User: A loop tyrosine with a glutamate beside it marks a site on a cysteine methyltransferase from Chloroflexota. I have a nanobody design for that site.

The target sequence: MTSVKSYEAIYAVVRQIPPGRVSSYGRIAVLAGFGGQARLVGYALHALRLTSEDEVPWWRVVNHRGLITNAYEPALQRALLEAEGVMVDAGDRIDLRHYLWEANL

The starting nanobody: EVQLLESGGGEVQPGGSLRLSCAASGFTFSDYRMSWYRQAPGKQREWVSTILRKGGTVYAESVKGRFTISRDNAKNTLYLQMSSLRAEDTAVYYCATIVLDDSGDPFSGRFYWGQGTLVTVKP

Co-folded model of the target and the binder:
Amino acid sequence: MTSVKSYEAIYAVVRQIPPGRVSSYGRIAVLAGFGGQARLVGYALHALRLTSEDEVPWWRVVNHRGLITNAYEPALQRALLEAEGVMVDAGDRIDLRHYLWEANL
Amino acid sequence: EVQLLESGGGEVQPGGSLRLSCAASGFTFSDYRMSWYRQAPGKQREWVSTILRKGGTVYAESVKGRFTISRDNAKNTLYLQMSSLRAEDTAVYYCATIVLDDSGDPFSGRFYWGQGTLVTVKP
């Protein structure tokens, strides 16, 4: 399912992630009303080339293990996170115990 | 067809400067972020810099303060101004972008690279 309304709902949730915090594809899916559809979040964030990247902080979304799994631009995502003070280890892993955005579900 | 063509490489003394260009065609250039990568002999290709659609720039730590990425959307051209060059900057430099096709699959984006341009910083 790839409607404009589903992507907009996902973007609205991602915009709420504060600088210096991260969330996961699965958590964003639940918060946006698409629980179980983590891949839909991946699709929506990939499609952002047609919207302003400055308004939707796509780089703050990682997988459930805290890994940067952006197959295309992992080094860019790392650099954007580090600029916000997020520690990223040599394996592109972020300690979710420290950096996870604790939005209420 | 997406095409990226790098130019401007050459030999330079340490501390010297070069300006690389990347001519882009086959997609709406202004809709996409653009990146430079480089690959030294025997090493993996590494990310150097990205310029976002709205002009924001991000750099690898190894090049911050020495390299400046820019774009000219009217000319469909990406640039990399390199200064204070060091021997470790010797590499083939590639421009790159991800372009979505219209196949109906929203995850169909392809990573495109140019042929590269060689920068050699003499020892």
């Amino acid at each position: 399912m790839t409607s404009v309304k589903s992507y907009e709902a996902i973007y609205a949730v991602v915009r709420q992630i504060p600088p210096g915090r991260v969330s996961s594809y699965g958590r964003i899916a639940v918060l946006a009303g698409f629980g179980g559809q983590a891949r839909l979040v991946g699709y929506a964030l990939h499609a952002l080339r047609l919207t302003s990247e400055d308004e939707v902080p796509w780089w703050r979304v990682v997988n459930h293990r805290g890994l940067i799994t952006n197959a295309y631009e992992p080094a860019l995502q790392r650099a954007l996170l580090e600029a916000e003070g997020v520690m990223v280890d040599a394996g592109d892993r972020i300690d979710l115990r420290h950096y996870l955005w604790e939005a209420n579900l | 067809e997406v095409q990226l063509l790098e130019s401007g490489g050459g030999e330079v003394q340490p501390g010297g400067s070069l300006r690389l260009s990347c001519a882009a065609s086959g997609f709406t250039f202004s809709d996409y972020r653009m990146s430079w990568y480089r690959q030294a002999p025997g090493k993996q290709r590494e990310w150097v810099s990205t310029i976002l659609r709205k002009g924001g720039t991000v750099y690898a730590e190894s090049v911050k303060g020495r390299f400046t990425i820019s774009r000219d959307n009217a000319k469909n051209t990406l640039y990399l101004q390199m200064s204070s060059l060091r021997a470790e900057d010797t590499a083939v430099y590639y421009c790159a972008t991800i372009v979505l096709d219209d196949s109906g699959d929203p995850f169909s984006g392809r990573f495109y690279w140019g042929q590269g341009t060689l920068v050699t910083v003499k020892p």

How should I read the comparisons?

Expert: All effects on binding are estimated from computed structures, and neither has been tested experimentally. Each mutant is compared with the baseline, the best design so far. Numbering is sequential along each chain, with no antibody scheme.

User: Is the mutant with V58→L and L100→F better, worse or the same as the baseline for binding?

Expert: Worse, by prediction, so neither is kept. Binder V58 in CDR2 lies against target L76 and L80, and L100 in CDR3 against target H46 and R49. Both replacements are larger and may crowd these helical surfaces, but the mutant has no reliable placement, and either mutation could be responsible.

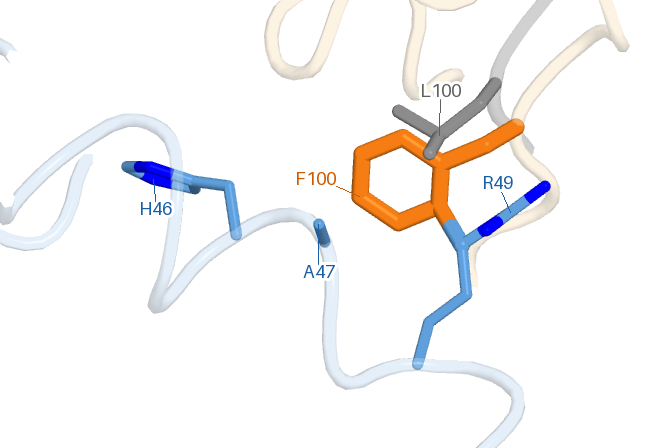
Binder L100→F near target H46, A47 and R49, with the old side chain gray, the new one orange and target residues blue. The close-ups each come from a single predicted structure, whose polar contacts are dashed; the text counts only contacts that most of the models share.

User: Does the F107→L mutant hold the target more tightly?

Expert: Seemingly not; its predicted grip stays similar, and F107 remains. This CDR3 ring rests on target Y43 and H46, whereas leucine meets target G42. Binder R33 also stops packing against target E73. A smaller hydrophobic side chain appears tolerable here.

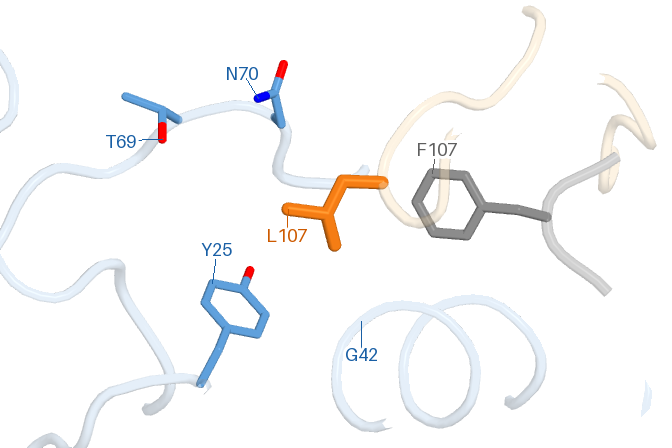
Binder F107→L, with the old binder overlaid on the new pose, near target Y25, G42, T69 and N70.

User: True or false: R33→M would outperform the baseline.

Expert: False, it is expected to underperform, so arginine stays. Binder R33 in CDR1 lies against target W58 and E73 and forms a salt bridge with the latter. Methionine is long but uncharged, and the mutant finds no convincing pose, plausibly because that charge pairing is gone.

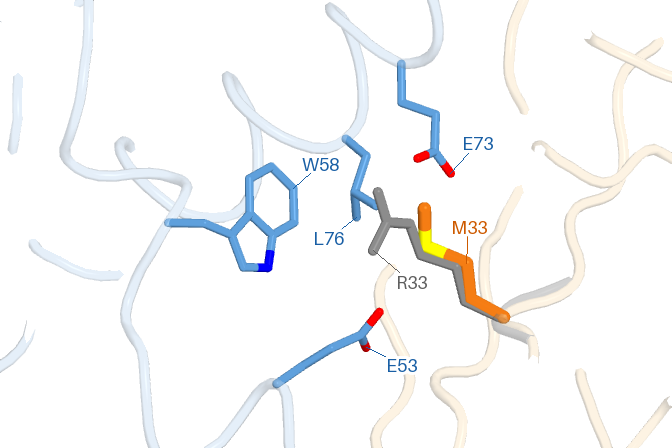
Binder R33→M, overlaid on the earlier design's pose, near target E53, W58, E73 and L76.

User: I'm deciding whether to order K54→R. Does it bind better or worse than the baseline?

Expert: Neither, it is predicted to be about the same, and lysine stays. Binder K54 in CDR2 touches target D54. Arginine adds a backbone hydrogen bond there and salt bridges to target D54 and E55, while binder R33 loses its packing against target E73. The added contacts bring no evident net benefit.

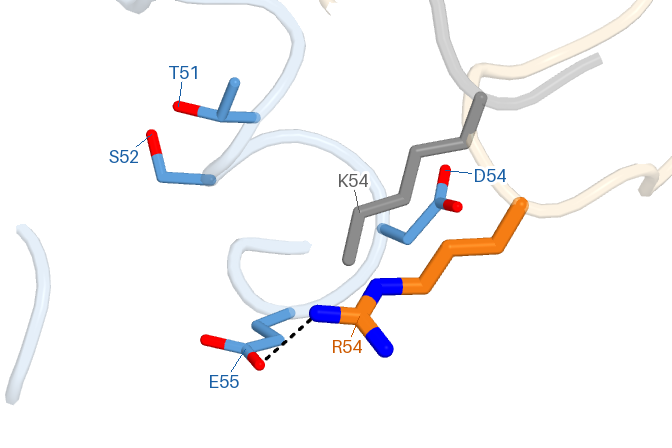
Binder K54→R near target T51, S52, D54 and E55.

User: Does binding get worse or better with R33→T and L52→F?

Expert: Worse, most likely, according to the prediction, and both are dropped. Threonine cannot reproduce binder R33's salt bridge to target E73, while L52 in CDR2 has no consistent target contact to lose. The mutant's placement is uncertain. Losing arginine is a plausible cause, though the added phenylalanine may contribute.

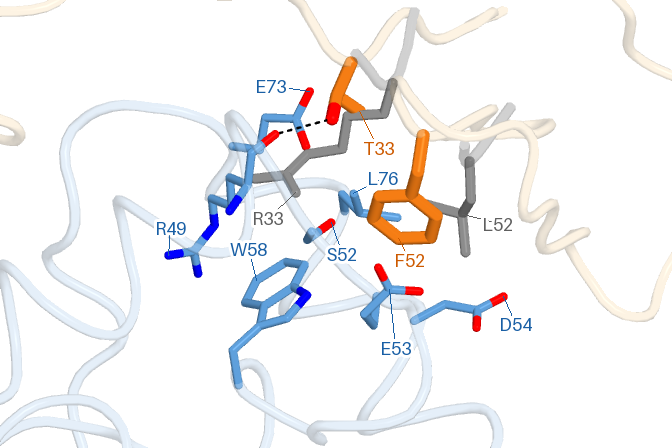
Binder R33→T and L52→F near target R49, D54, W58, E73 and L76.

User: Is T50→E with F107→Y better, worse or the same?

Expert: Worse in the computed comparison, so the baseline stands. Binder T50 in CDR2 sits against target L76, and binder F107 against target Y43 and H46. A charge beside leucine could be costly, as could a buried tyrosine hydroxyl, but the mutant has no dependable pose and the two effects cannot be separated.

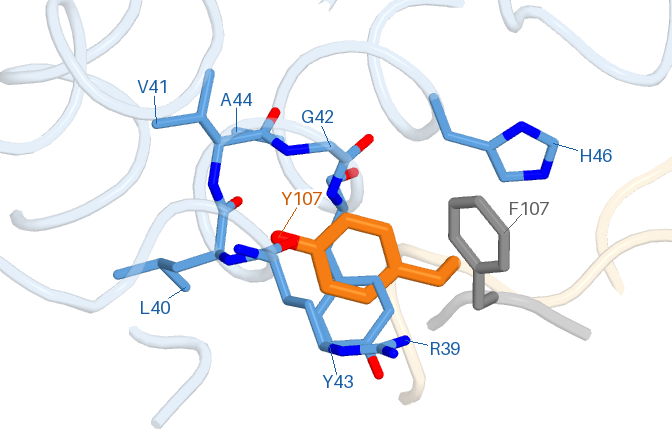
Binder F107→Y, overlaid on the earlier design's pose, near target R39, G42, Y43 and H46.

User: Does P106→E give a tighter hold?

Expert: Seemingly yes, by prediction, and it becomes the baseline. Proline in CDR3 rests on target Y43, whereas glutamate has no steady partner. Elsewhere, binder K54 gains a salt bridge to target E55, and binder R33 loses packing against target E73. The benefit may come indirectly from a shift in how the nanobody sits, since local contacts do not explain it.

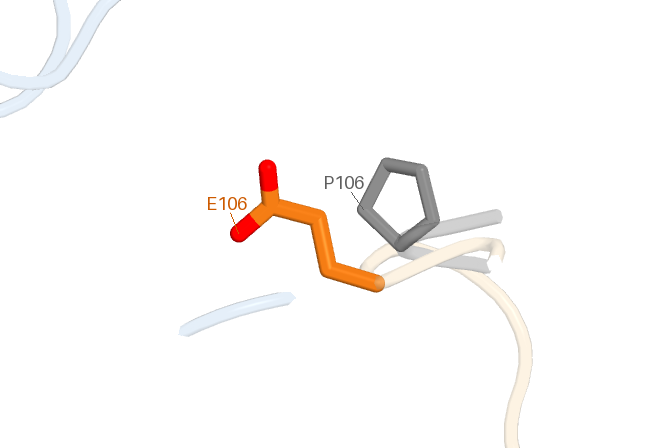
Binder P106→E, with the old binder overlaid on the new pose and no target residue near enough to draw.

User: True or false: R33→Q would outperform this baseline.

Expert: False, it is predicted to underperform by a wide margin and is discarded. In this baseline, binder R33 forms salt bridges with target D54 and E73, makes hydrogen bonds involving backbone atoms with target R49 and S52, and touches target L76. The glutamine mutant cannot be placed reliably. Hydrogen bonding alone seems a poor substitute for arginine's charge and reach.

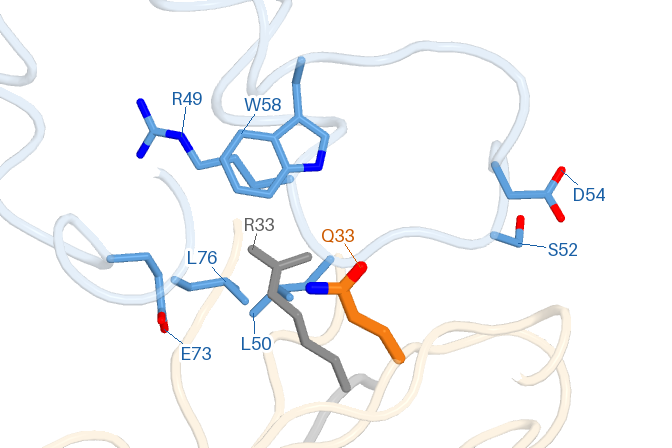
Binder R33→Q near target R49, S52, D54, E73 and L76.

User: If I order I98→Y, should I expect better or worse binding?

Expert: Worse; predicted binding drops, so isoleucine stays. Binder I98 in CDR3 nestles among target L50, Y72 and E73. With tyrosine, no clear bound arrangement emerges, which suggests that the space suits an aliphatic side chain better than a large ring.

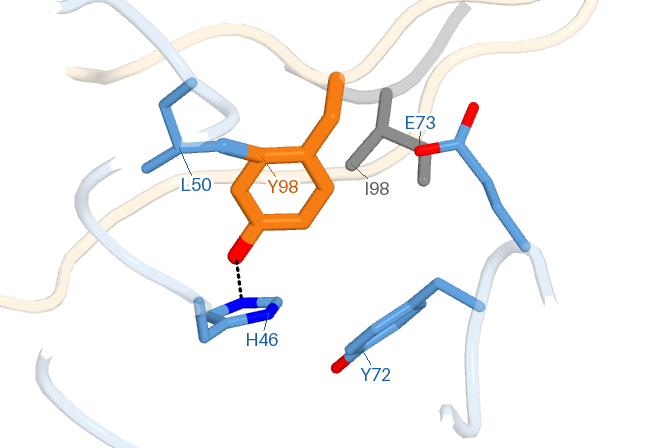
Binder I98→Y near target H46, L50, Y72 and E73.

User: Does binding get worse or better with G109→L?

Expert: Most likely worse, as modelled, and glycine is retained. Binder G109 in CDR3 hydrogen bonds through its backbone to target Y72. Leucine may obstruct that close approach or restrict the loop's shape, although the mutant's pose is too uncertain to tell.

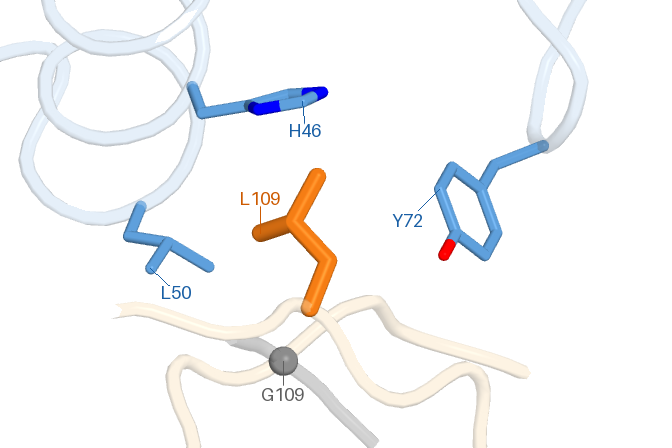
Binder G109→L near target H46, L50 and Y72.

User: Is F107→H better, worse or the same as the baseline?

Expert: Worse, the prediction says, so it is not carried forward. Binder F107 now lies against target Y7, Y43 and A47, while histidine keeps no lasting contact. Given that leucine is tolerated in the starting design, hydrophobic character seems to matter more here than having a ring.

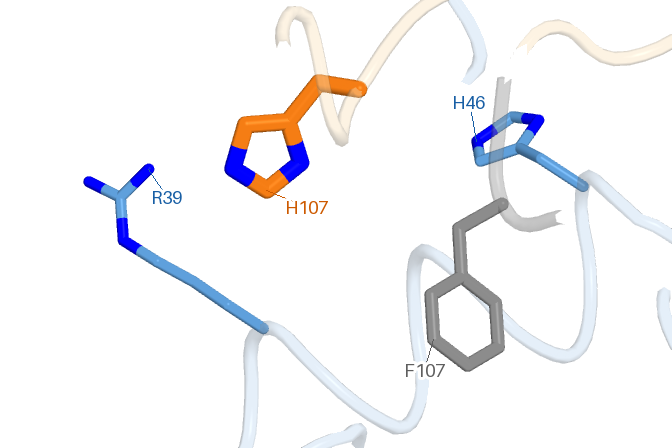
Binder F107→H, with the old binder overlaid on the new pose, near target R39 and H46.

User: Does the L100→P mutant hold on more tightly?

Expert: Seemingly yes, with a large predicted gain, making it the new baseline. Binder L100 presses against target L50, which proline only grazes. Meanwhile, binder K54 gains packing against target E55, and binder F111 against target E73. Proline restricts the backbone, so it may hold CDR3 in a shape that seats other residues better.

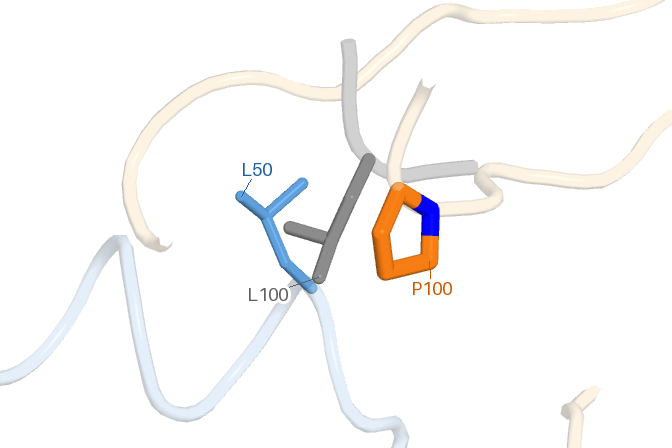
Binder L100→P beside target L50.

User: True or false: I98→L would outperform the baseline.

Expert: False, the two are expected to tie, so the baseline is unchanged. Binder I98 touches target L50 and Y72; leucine keeps both and also reaches target E73. The side chains have the same size but branch differently, and either seems to fit.

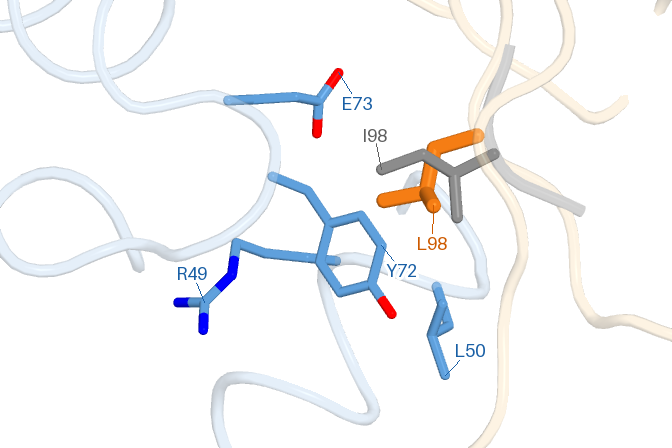
Binder I98→L near target R49, L50, Y72 and E73.

User: I'm considering ordering Y59→F with I98→V. Does it bind better or worse?

Expert: Worse; computed binding drops sharply, and neither is kept. Binder Y59 in CDR2 brushes target A79, a contact that phenylalanine does not sustain. Valine keeps target Y72 but loses L50. Binder R33 loses its hydrogen bonds to target R49 and S52, although framework S35 and Y37 gain bonds to target E73. The interface seems to shift, and neither mutation alone can be blamed.

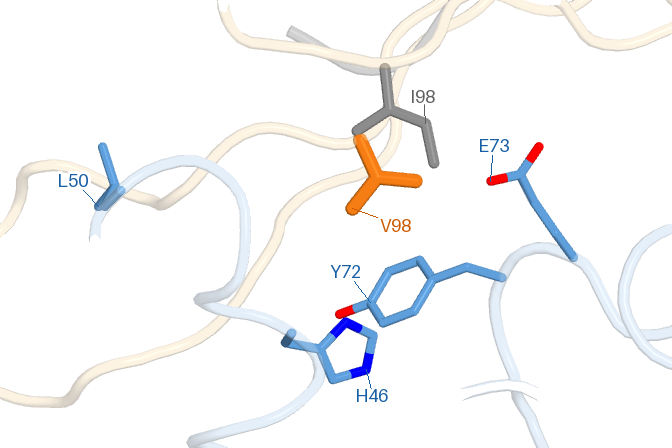
Binder I98→V near target H46, L50, Y72 and E73.

User: Does G56→R make binding worse or better?

Expert: Worse, most likely, going by the prediction, so glycine stays. Binder G56 in CDR2 has no regular partner, and arginine only skims target W59, L80 and A83. Binder V58 gains contact with target L76, but binder R33 again loses its hydrogen bonds to target R49 and S52. Extra bulk here may nudge it out of position.

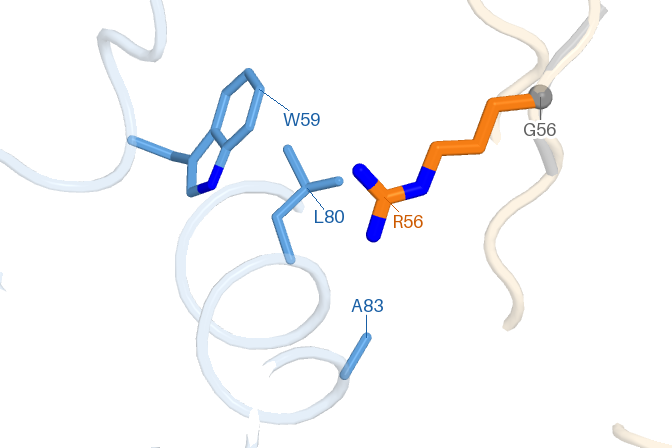
Binder G56→R near target W59, L80 and A83.

User: Is E106→P with F111→M better, worse or the same?

Expert: About the same, as computed, and the baseline holds. Binder E106 now lightly brushes target S3, Y7, A47 and L50, and proline only L50. In CDR3, F111 lies against target Y72 and E73, while methionine finds no stable contact. Binder R33 also loses its salt bridge to target D54, and binder F107 its contact with target Y43. These losses leave the tie unexplained.

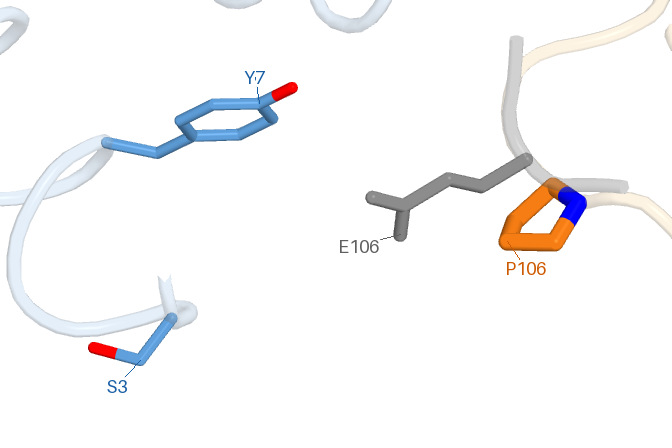
Binder E106→P near target S3 and Y7.

User: Does E106→P alone tighten the hold?

Expert: Seemingly not; the modelled grip stays similar, and glutamate remains. Its glancing contacts with target S3, Y7, A47 and L50 shrink to a light touch on L50. Glutamate's earlier advantage apparently depends on the surrounding loop and fades once binder P100 is present.

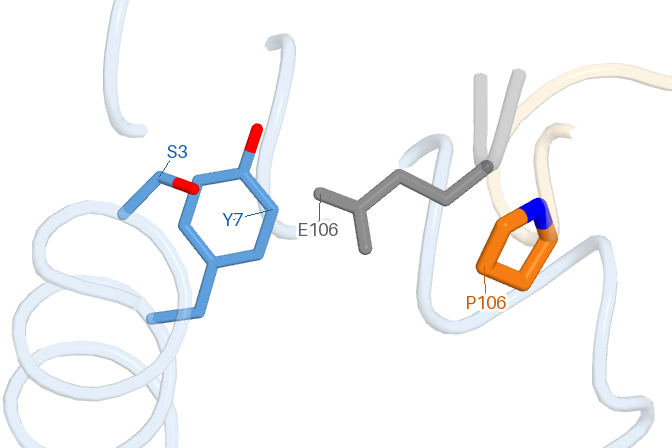
Binder E106→P on its own, near target S3 and Y7.

User: True or false: I98→L with F111→M would outperform the baseline.

Expert: True, it is predicted to outperform it, and both are kept. Binder L98 retains isoleucine's contacts with target L50 and Y72 and adds R49 and E73. Binder M111 stays against target Y72 but gives up E73. Since I98→L alone ties, as does F111→M alongside E106→P, the benefit seems to need the pair, perhaps because flexible methionine leaves leucine room. Without a mutant carrying only F111→M, that remains an inference.

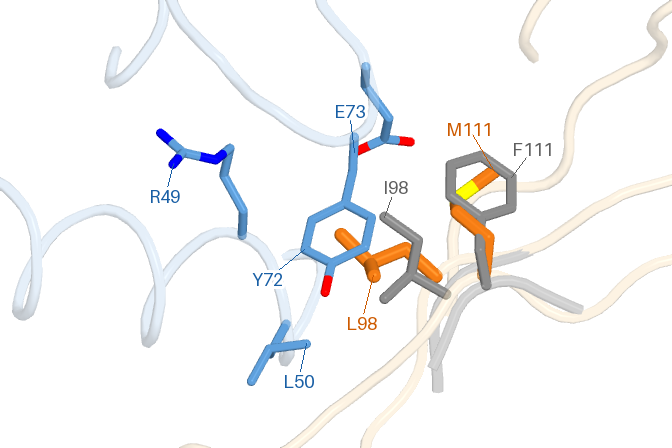
Binder I98→L and F111→M near target R49, L50, Y72 and E73.

User: Which design is best overall?

Expert: The one carrying I98→L, L100→P, P106→E and F111→M. It is predicted to bind far better than the start, with a confidently modelled interface.

Its sequence: EVQLLESGGGEVQPGGSLRLSCAASGFTFSDYRMSWYRQAPGKQREWVSTILRKGGTVYAESVKGRFTISRDNAKNTLYLQMSSLRAEDTAVYYCATLVPDDSGDEFSGRMYWGQGTLVTVKP

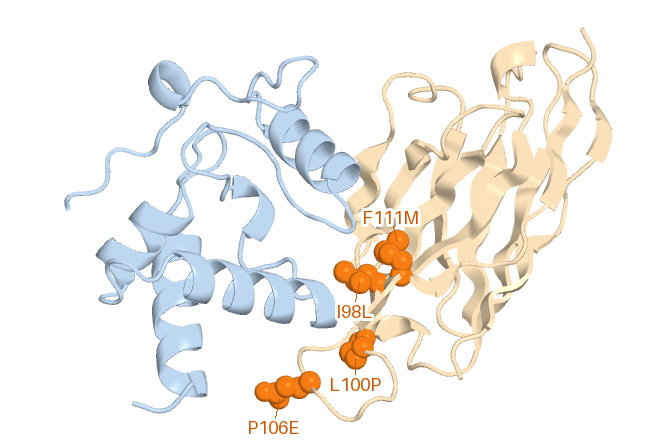
The whole final complex, with the target pale blue, the binder pale orange and side chains that differ from the start as orange spheres.

User: What does this target want from a binder?

Expert: The predictions favor positive charge facing its acidic loops. Above all, that means arginine at binder position 33, bridging target D54 and E73. Binder R53 and K54 pair with target E53 and E55, and arginine also appears acceptable at 54.

Around target L50 and Y72, they favor medium-sized hydrophobic side chains, with binder L98 accompanied by M111. Proline at binder position 100 and glycine at 109 are preferred, probably for loop shape, while 106 takes either glutamate or proline once P100 is present. Binder position 107 suits a hydrophobic residue near target Y7, and binder W47, T50 and V58 cover the target helix bearing A75, L76 and A79.

In the binder, the predictions argue against replacing R33, or introducing tyrosine at 98, histidine at 107, leucine at 109 or arginine at 56. Glutamate at 50, valine at 98 and phenylalanine at 100 also look risky, though each appears only alongside another mutation.